The target is a bacterial thiol-disulfide oxidoreductase: MKPLLLFDGYCLLCQASVHFILKYERDDSLQFAPLHAEISQKILSEHGLDSNYVDSLVFYNGKECLVKSDAALMAASYLKLPWSILKFLSVLPKFLRDPVYDWIAKNRYRWFGKDTSCLLPTPELENRFHQD

The starting design is a 92-residue minibinder: SKKFKKRVLKEMKRTVKDISKLIKKIKKLPKGKGPKKRLLLLLQLIIFLAFVFMFIMMLEDDIDDEEDKKKLEKIKKKAEKQFKMMKKLMKQ

Backbone model:
């Protein structure tokens, strides 16, 4: 099972983050799906997460869903050096890093904007994205 | 896409202005007064600079429009100056 990153497809910060990953990723093992996609909603429901979940990044490895800063740091571990070093922020306990994550998530639209259309992959990247 | 890249540049320009405002607010706080407020402003400054540099790296070498290249270089120079100022404020 290829790992799957569920993201807010309308958030400019999130769209830019996905583009950053695609540019600096170590390999092409990571898959992407917007949170509103059918596959994303099914995965969230199966793991007891709110089906209207739009507030946090989710990393799905085929068995578990990582949320909030756990998801962000796991996604960072798929990047080339030096960016993959960010995974070591996981040594900080969740009670320190999740409030920071939540603060960013709450303000992501106000700080960085919202798009009217979801991120669309280029034709070369369509097999990396699950849109439905 | 070109439209997406222009949108990111526009938001980066706004964020750089917000960073300048954050720096001014931190400078106006007297030492020893409101240490929680100072910490929160510094954290916000760190976050905004981190994302501006992420946006710069995402866009670098991917912009074809010469006007947009000039805008990115202008933003990059200002962000570098703001990063140096952030380091000074963190030592205080």
């Amino acid at each position: 099972m290829k790992p799957l990153l569920l993201f807010d497809g309308y958030c400019l910060l999130c769209q830019a983050s996905v583009h950053f990953i695609l540019k600096y990723e170590r390999d092409d093992s990571l898959q992407f799906a917007p949170l509103h996609a059918e596959i994303s909603q099914k995965i969230l429901s199966e793991h007891g997460l709110d089906s209207n979940y739009v507030d946090s990044l989710v990393f799905y490895n085929g068995k578990e869903c990582l949320v909030k800063s756990d998801a962000a740091l796991m996604a960072a571990s798929y990047l080339k050096l030096p960016w993959s070093i960010l995974k070591f922020l996981s040594v900080l306990p969740k009670f320190l890093r999740d409030p920071v994550y939540d603060w960013i998530a709450k303000n992501r639209y106000r700080w960085f904007g919202k798009d009217t259309s979801c991120l669309l992959p280029t034709p070369e990247l369509e097999n990396r994205f699950h849109q439905d | 896409s070109k439209k997406f890249k222009k949108r990111v540049l526009k938001e980066m320009k706004r964020t750089v202005k917000d960073i300048s405002k954050l720096i001014k607010k931190i400078k106006k706080l007297p030492k020893g007064k409101g240490p929680k407020k100072r910490l929160l402003l510094l954290l916000q400054l760190i976050i905004f600079l981190a994302f501006v540099f992420m946006f710069i790296m995402m866009l670098e070498d991917d912009i074809d429009d010469e006007e947009d290249k000039k805008k990115l270089e202008k933003i990059k120079k200002k962000a570098e100056k703001q990063f140096k100022m952030m380091k000074k404020l963190m030592k205080q």

The site is mostly helical and hydrophobic. The binder's first helix lies against target L12, near D115. Its second runs from target W103 and W111, past F112, L13 and A16, to F20 and K23. All structures and binding outcomes here are computed, not measured.

Q: Binder R7 touches target L12 and forms a salt bridge with D115, while binder E11 rests on target L12 and F112. Is the design a worse binder after R7→W + E11→M?

A: Yes, it is predicted to bind far worse. W7 reaches target L12 and F112 without the salt bridge, and M11 keeps only F112. Binder F4, R14 and M54 also lose contacts, suggesting that the pair disturbs how the helices sit.

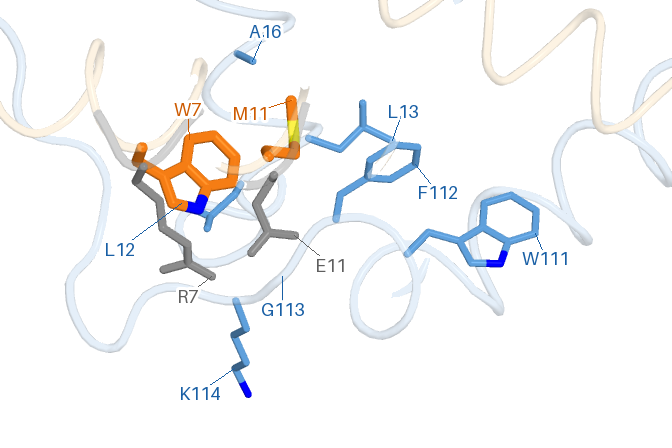
R7→W + E11→M near target L12 and F112, with old side chains gray, new ones orange and target residues blue. The close-ups each come from a single predicted structure, whose polar contacts are dashed; only those that persist from model to model count as bonds in the text.

Q: Binder L43 touches target W103; F48, target W111 and F112; F51, target L13, I104 and F112; and M57, target F20, Y24 and W83. Is the effect of L43→F + F48→H + F51→K + M57→S on affinity positive, negative or null?

A: Strongly negative, in the prediction. This candidate cannot be placed reliably on the target. Burying a lysine among hydrophobic residues is a plausible cause, though no substitution is isolated.

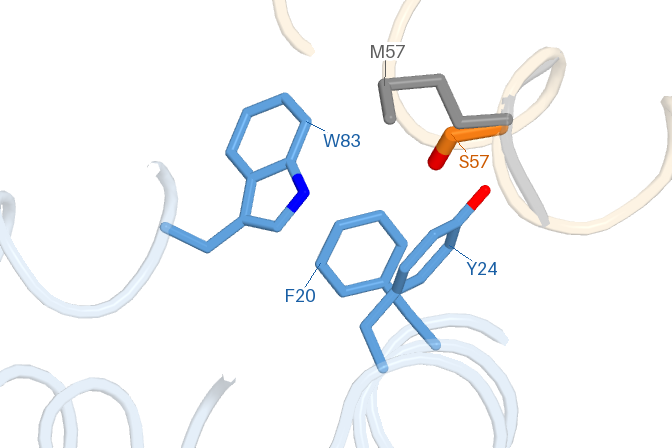
M57→S, laid onto the earlier pose, beside target F20, Y24 and W83.

Q: Binder F4 nestles among target L12, Q15, A16 and H19, and binder L43 meets target W103. Does F4→Q + L43→A do anything to binding?

A: Yes, it greatly weakens predicted binding, and no dependable arrangement emerges. Removing hydrophobic bulk from both helices probably costs too much packing.

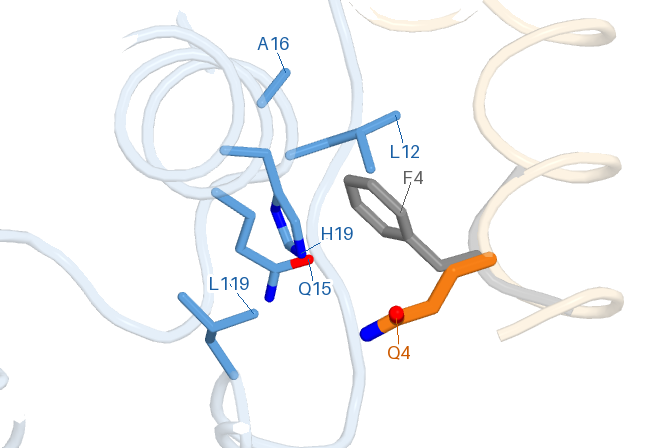
F4→Q, laid onto the earlier pose, among target L12, Q15, A16 and H19.

Q: Binder F4 and E11 both contact target L12. Binder T15 grazes target W111 and F112, and binder L40 grazes target W103. How does F4→Q + E11→M + T15→M + L40→F affect the bound state?

A: The modelled bound state is greatly destabilised, and its geometry is uncertain. Losing the F4 ring may contribute, but so may the other changes.

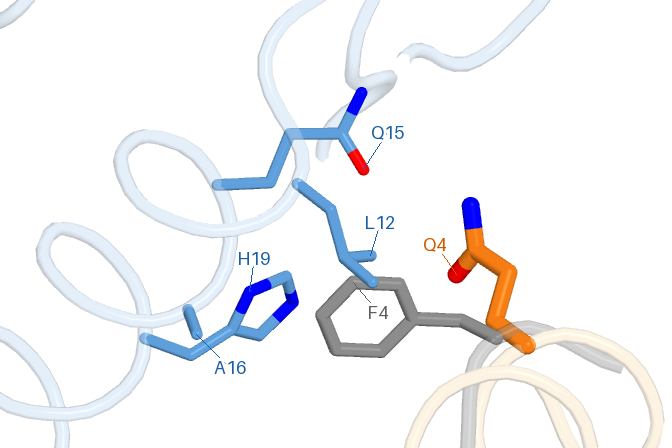
F4→Q, superimposed on the earlier pose, with target L12, Q15, A16 and H19.

Q: Binder E60, in a loop, has a backbone hydrogen bond to target K23. What does E60→K do to complex formation?

A: Complex formation is predicted to be favoured, and this candidate becomes the running best. K60 keeps the same bond, so the contacts do not explain the gain.

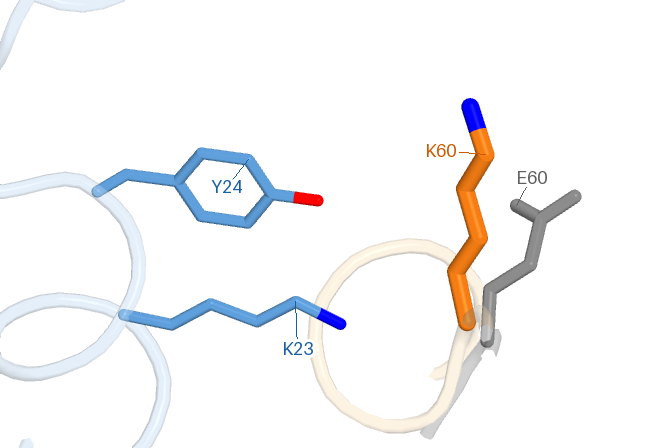
E60→K beside target K23 and Y24.

Q: Binder R7 pairs with target D115, binder E11 and F48 both touch target F112, and binder K60 bonds to target K23. Is R7→E + E11→F + F48→Y + K60→P harmful or helpful to the complex?

A: Very harmful, by prediction, with no trustworthy pose. Glutamate may repel target D115 and proline may distort the loop, but their effects cannot be separated from the rest.

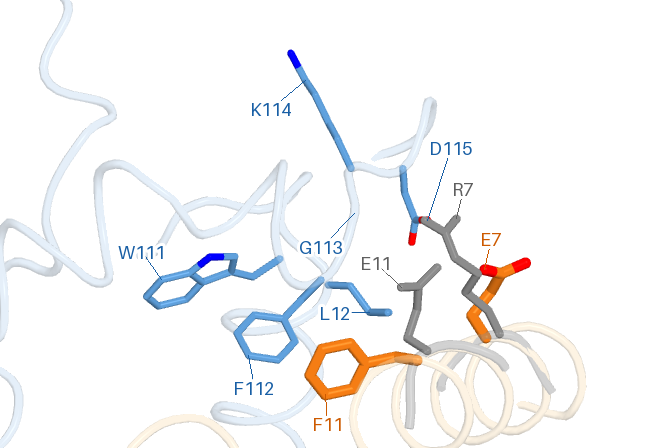
R7→E + E11→F, laid onto the earlier pose, near target L12, F112 and D115.

Q: Binder K3 has no lasting target contact. Binder M58 touches target A16, H19 and F20, with a backbone bond to K23. After K3→R + M58→V, is this a worse binder than the running best?

A: No, it is predicted to bind better, and both substitutions carry forward. R3 finds no steady partner here, while V58 keeps everything except target A16. A compact side chain may fit more comfortably, though either change could be responsible.

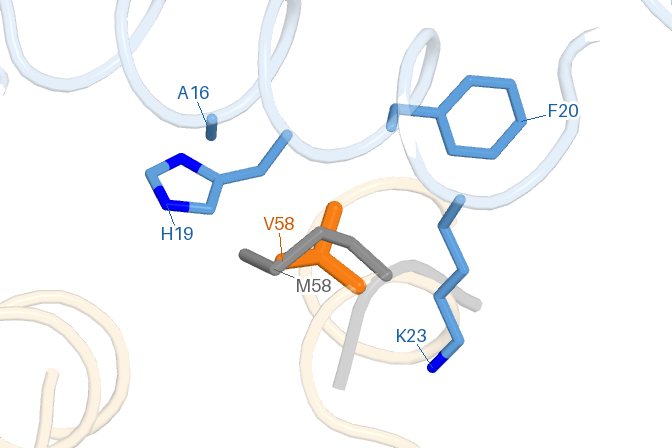
M58→V with target A16, H19, F20 and K23.

Q: Binder R7 pairs with target D115; V8 skims target L12; E11 touches target L12 and F112; and F48 meets target W111 and F112. Is the effect of R7→M + V8→L + E11→Q + F48→H on affinity positive, negative or null?

A: Positive, as modelled, making this the running best. M7 lies against target L12 and D115, and L8 reaches target L12 and A16. Q11 keeps its packing and hydrogen-bonds to the backbone of target W111. H48 retains only target W111, while binder T15 gains target F112. Fuller packing and the new bond plausibly outweigh the lost salt bridge, but the credit belongs to the set.

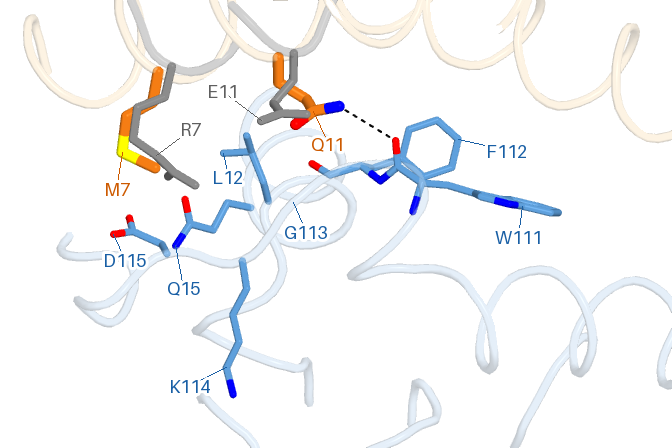
R7→M + E11→Q near target L12, W111, F112 and D115.

Q: Binder Q11 contacts target L12, F112 and the W111 backbone, and binder V58 contacts target F20 and K23. Does Q11→W + V58→Q change binding at all?

A: Yes, predicted binding weakens sharply. Both positions keep their contacts, and Q58 even bonds to the backbone of target A16. However, binder L8, T15 and F51 lose target A16, F112 and I104 respectively. The larger side chains may prise their neighbours away.

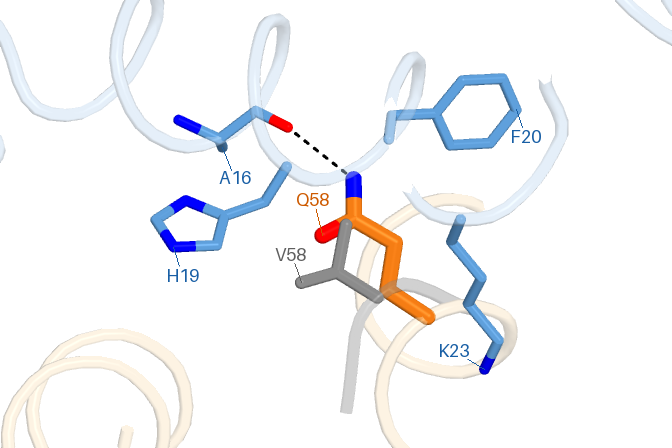
V58→Q with target A16, H19, F20 and K23.

Q: Binder K60 holds target K23 through a backbone hydrogen bond. How would you characterise the impact of K60→S on the bound state?

A: The computed bound state is about as stable, so K60 stays. Serine keeps the bond, and binder V58 gains target H19. A positive charge seems unnecessary here, so the earlier gain may have come from removing glutamate.

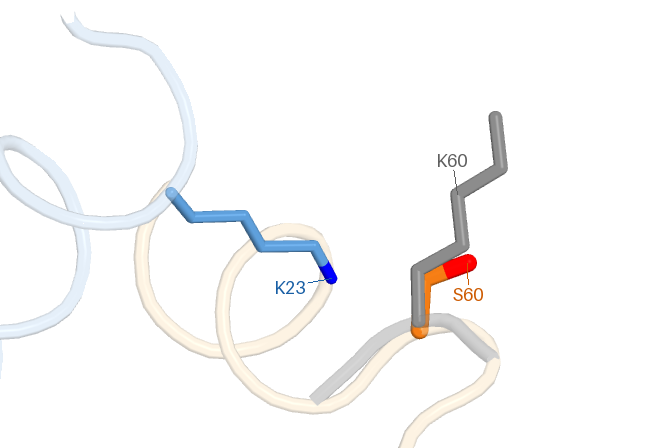
K60→S beside target K23.

Q: Binder M7 lies against target L12 and D115. What do you expect of complex formation after M7→R?

A: It is predicted to be essentially unaffected, and M7 stays. Arginine touches target L12 without recovering its salt bridge. Its hydrocarbon stem probably stands in for methionine.

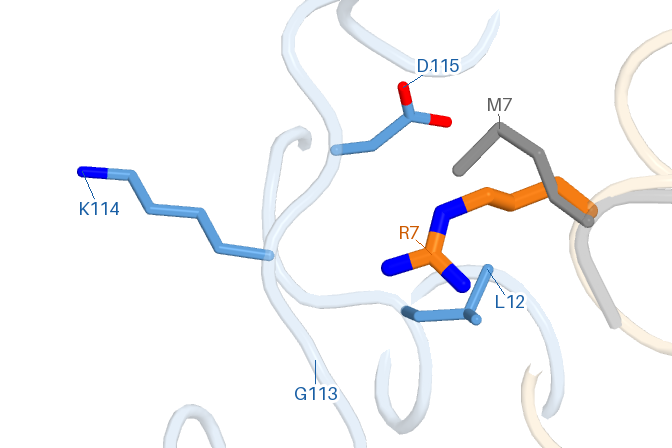
M7→R near target L12 and D115.

Q: Binder M7 touches target L12 and D115, and binder M57 covers target F20, Y24 and W83, with backbone bonds to K23 and Y24. Is M7→R + M57→Y harmful or helpful?

A: Neither; the prediction is roughly neutral, and the running best stands. R7 touches target L12 and bonds to the K114 backbone, while Y57 preserves all of methionine's contacts. The ring apparently adds little.

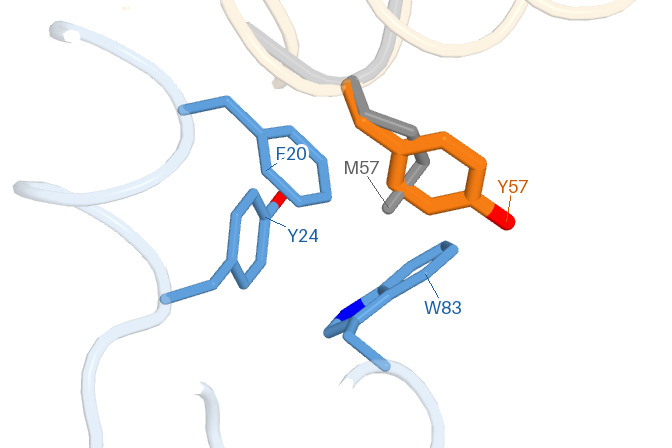
M57→Y against target F20, Y24 and W83.

Q: Binder T15 rests on target F112. Does T15→V make a worse binder than the running best?

A: No, predicted binding is about the same, and T15 stays. Similarly shaped valine keeps the contact. Binder Q11 loses its bond to target W111, suggesting that this bond is dispensable.

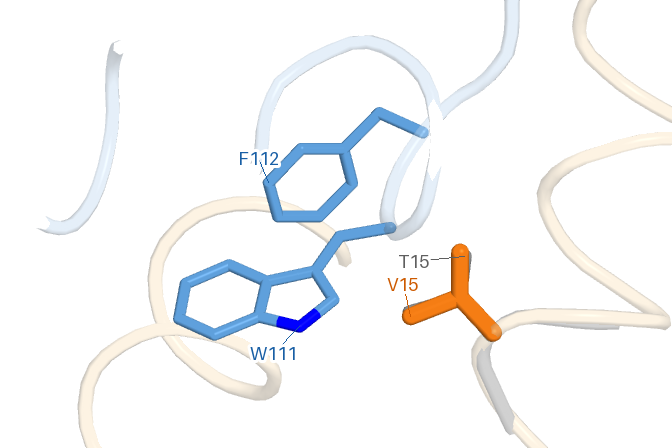
T15→V beside target W111 and F112.

Q: Binder M57 sits against the rings of target F20, Y24 and W83. Is the effect of M57→K on affinity positive, negative or null?

A: Roughly null, as computed, so M57 stays. Lysine keeps the packing and backbone bonds, probably laying its long stem along the rings with its charge exposed to water.

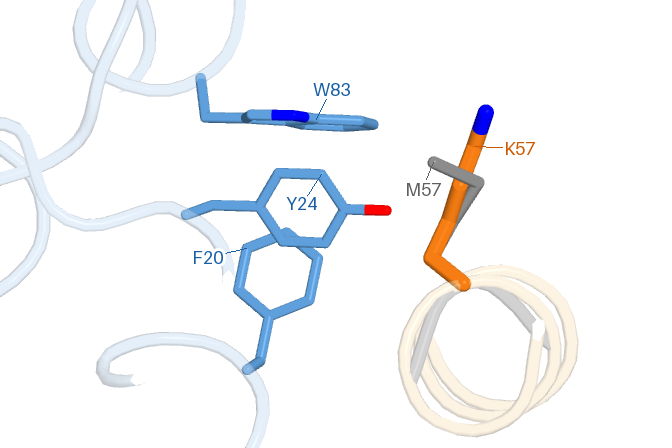
M57→K against target F20, Y24 and W83.

Q: Binder F51 fits among target L13, I104 and F112. Does F51→M do anything to binding?

A: Not really; it is predicted to be neutral and is not kept. M51 retains target L13 and F112 but misses I104, while binder H48 gains target F112. A flexible hydrophobic side chain seems adequate.

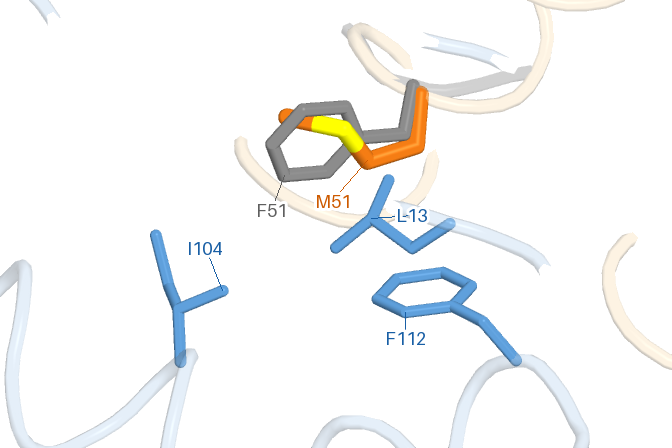
F51→M among target L13, I104 and F112.

Q: Binder M7 contacts target L12 and D115. What is the impact of M7→L on the bound state?

A: Its modelled stability is essentially unaltered, and M7 stays. Leucine touches the same residues, presumably offering an equivalent nonpolar surface.

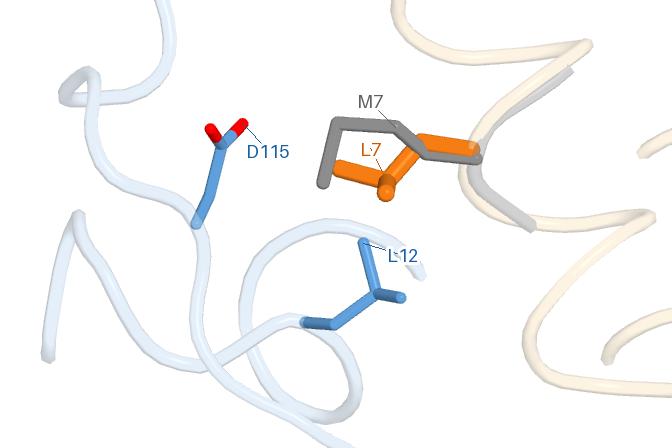
M7→L beside target L12 and D115.

Q: The ring of binder F51 meets target L13, I104 and F112. How does complex formation respond to F51→Y?

A: It is predicted to be about unchanged, so F51 stays. Tyrosine keeps these contacts, and its hydroxyl appears to be tolerated without benefit.

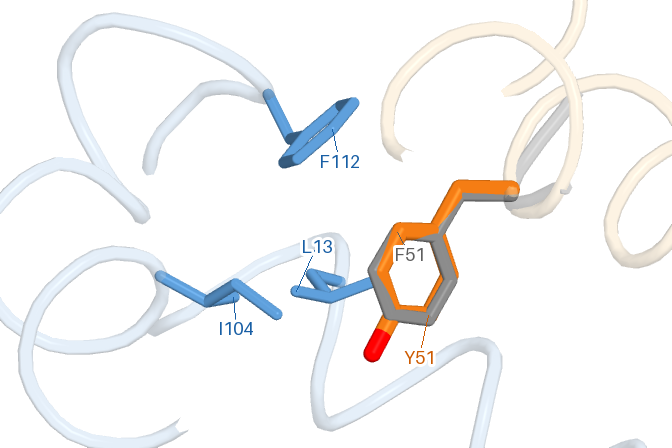
F51→Y among target L13, I104 and F112.

The best design overall carries K3→R + R7→M + V8→L + E11→Q + F48→H + M58→V + E60→K. It is predicted to bind far better than the start, with a confidently modelled interface in which binder R3 now forms a salt bridge with target D115.

Its sequence is: SKRFKKMLLKQMKRTVKDISKLIKKIKKLPKGKGPKKRLLLLLQLIIHLAFVFMFIMVLKDDIDDEEDKKKLEKIKKKAEKQFKMMKKLMKQ

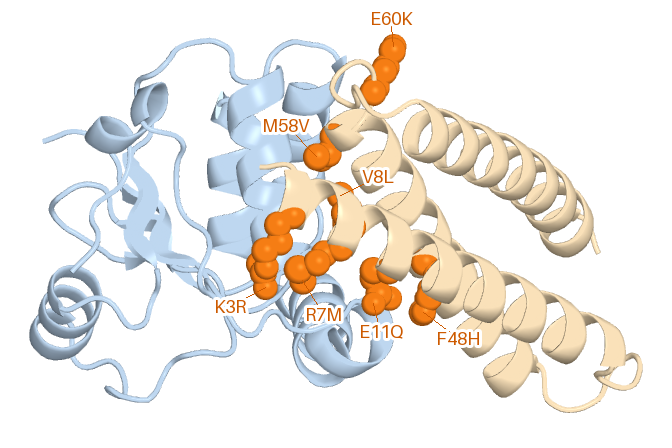
The whole final complex, target pale blue and binder pale orange, with side chains that differ from the start as orange spheres.

Against this target, the predictions favour a close hydrophobic fit along both helices. Binder F4 and L8 cover target L12 and A16, and binder L43, Q44 and I47 cover target W103. Binder F51 and F55 meet target L13 and F112, while binder M54, M57 and V58 gather around target F20. Backbone hydrogen bonds and a salt bridge from binder D62 hold target K23.

On the binder, the favoured combinations have leucine at 8, glutamine at 11, histidine at 48 and compact valine at 58, though none is tested alone. Position 7 accepts methionine, leucine or arginine; 15, threonine or valine; and 51, phenylalanine, methionine or tyrosine. Position 57 takes a long or aromatic side chain, and 60 does better with lysine or serine than with glutamate.

The warnings all come from combined substitutions. The predictions disfavour candidates that give up the binder's F4 ring, put a large hydrophobic residue at 11, or bury a charge at 51, and an added hydrogen bond is no assurance of a gain when the packing around it loosens.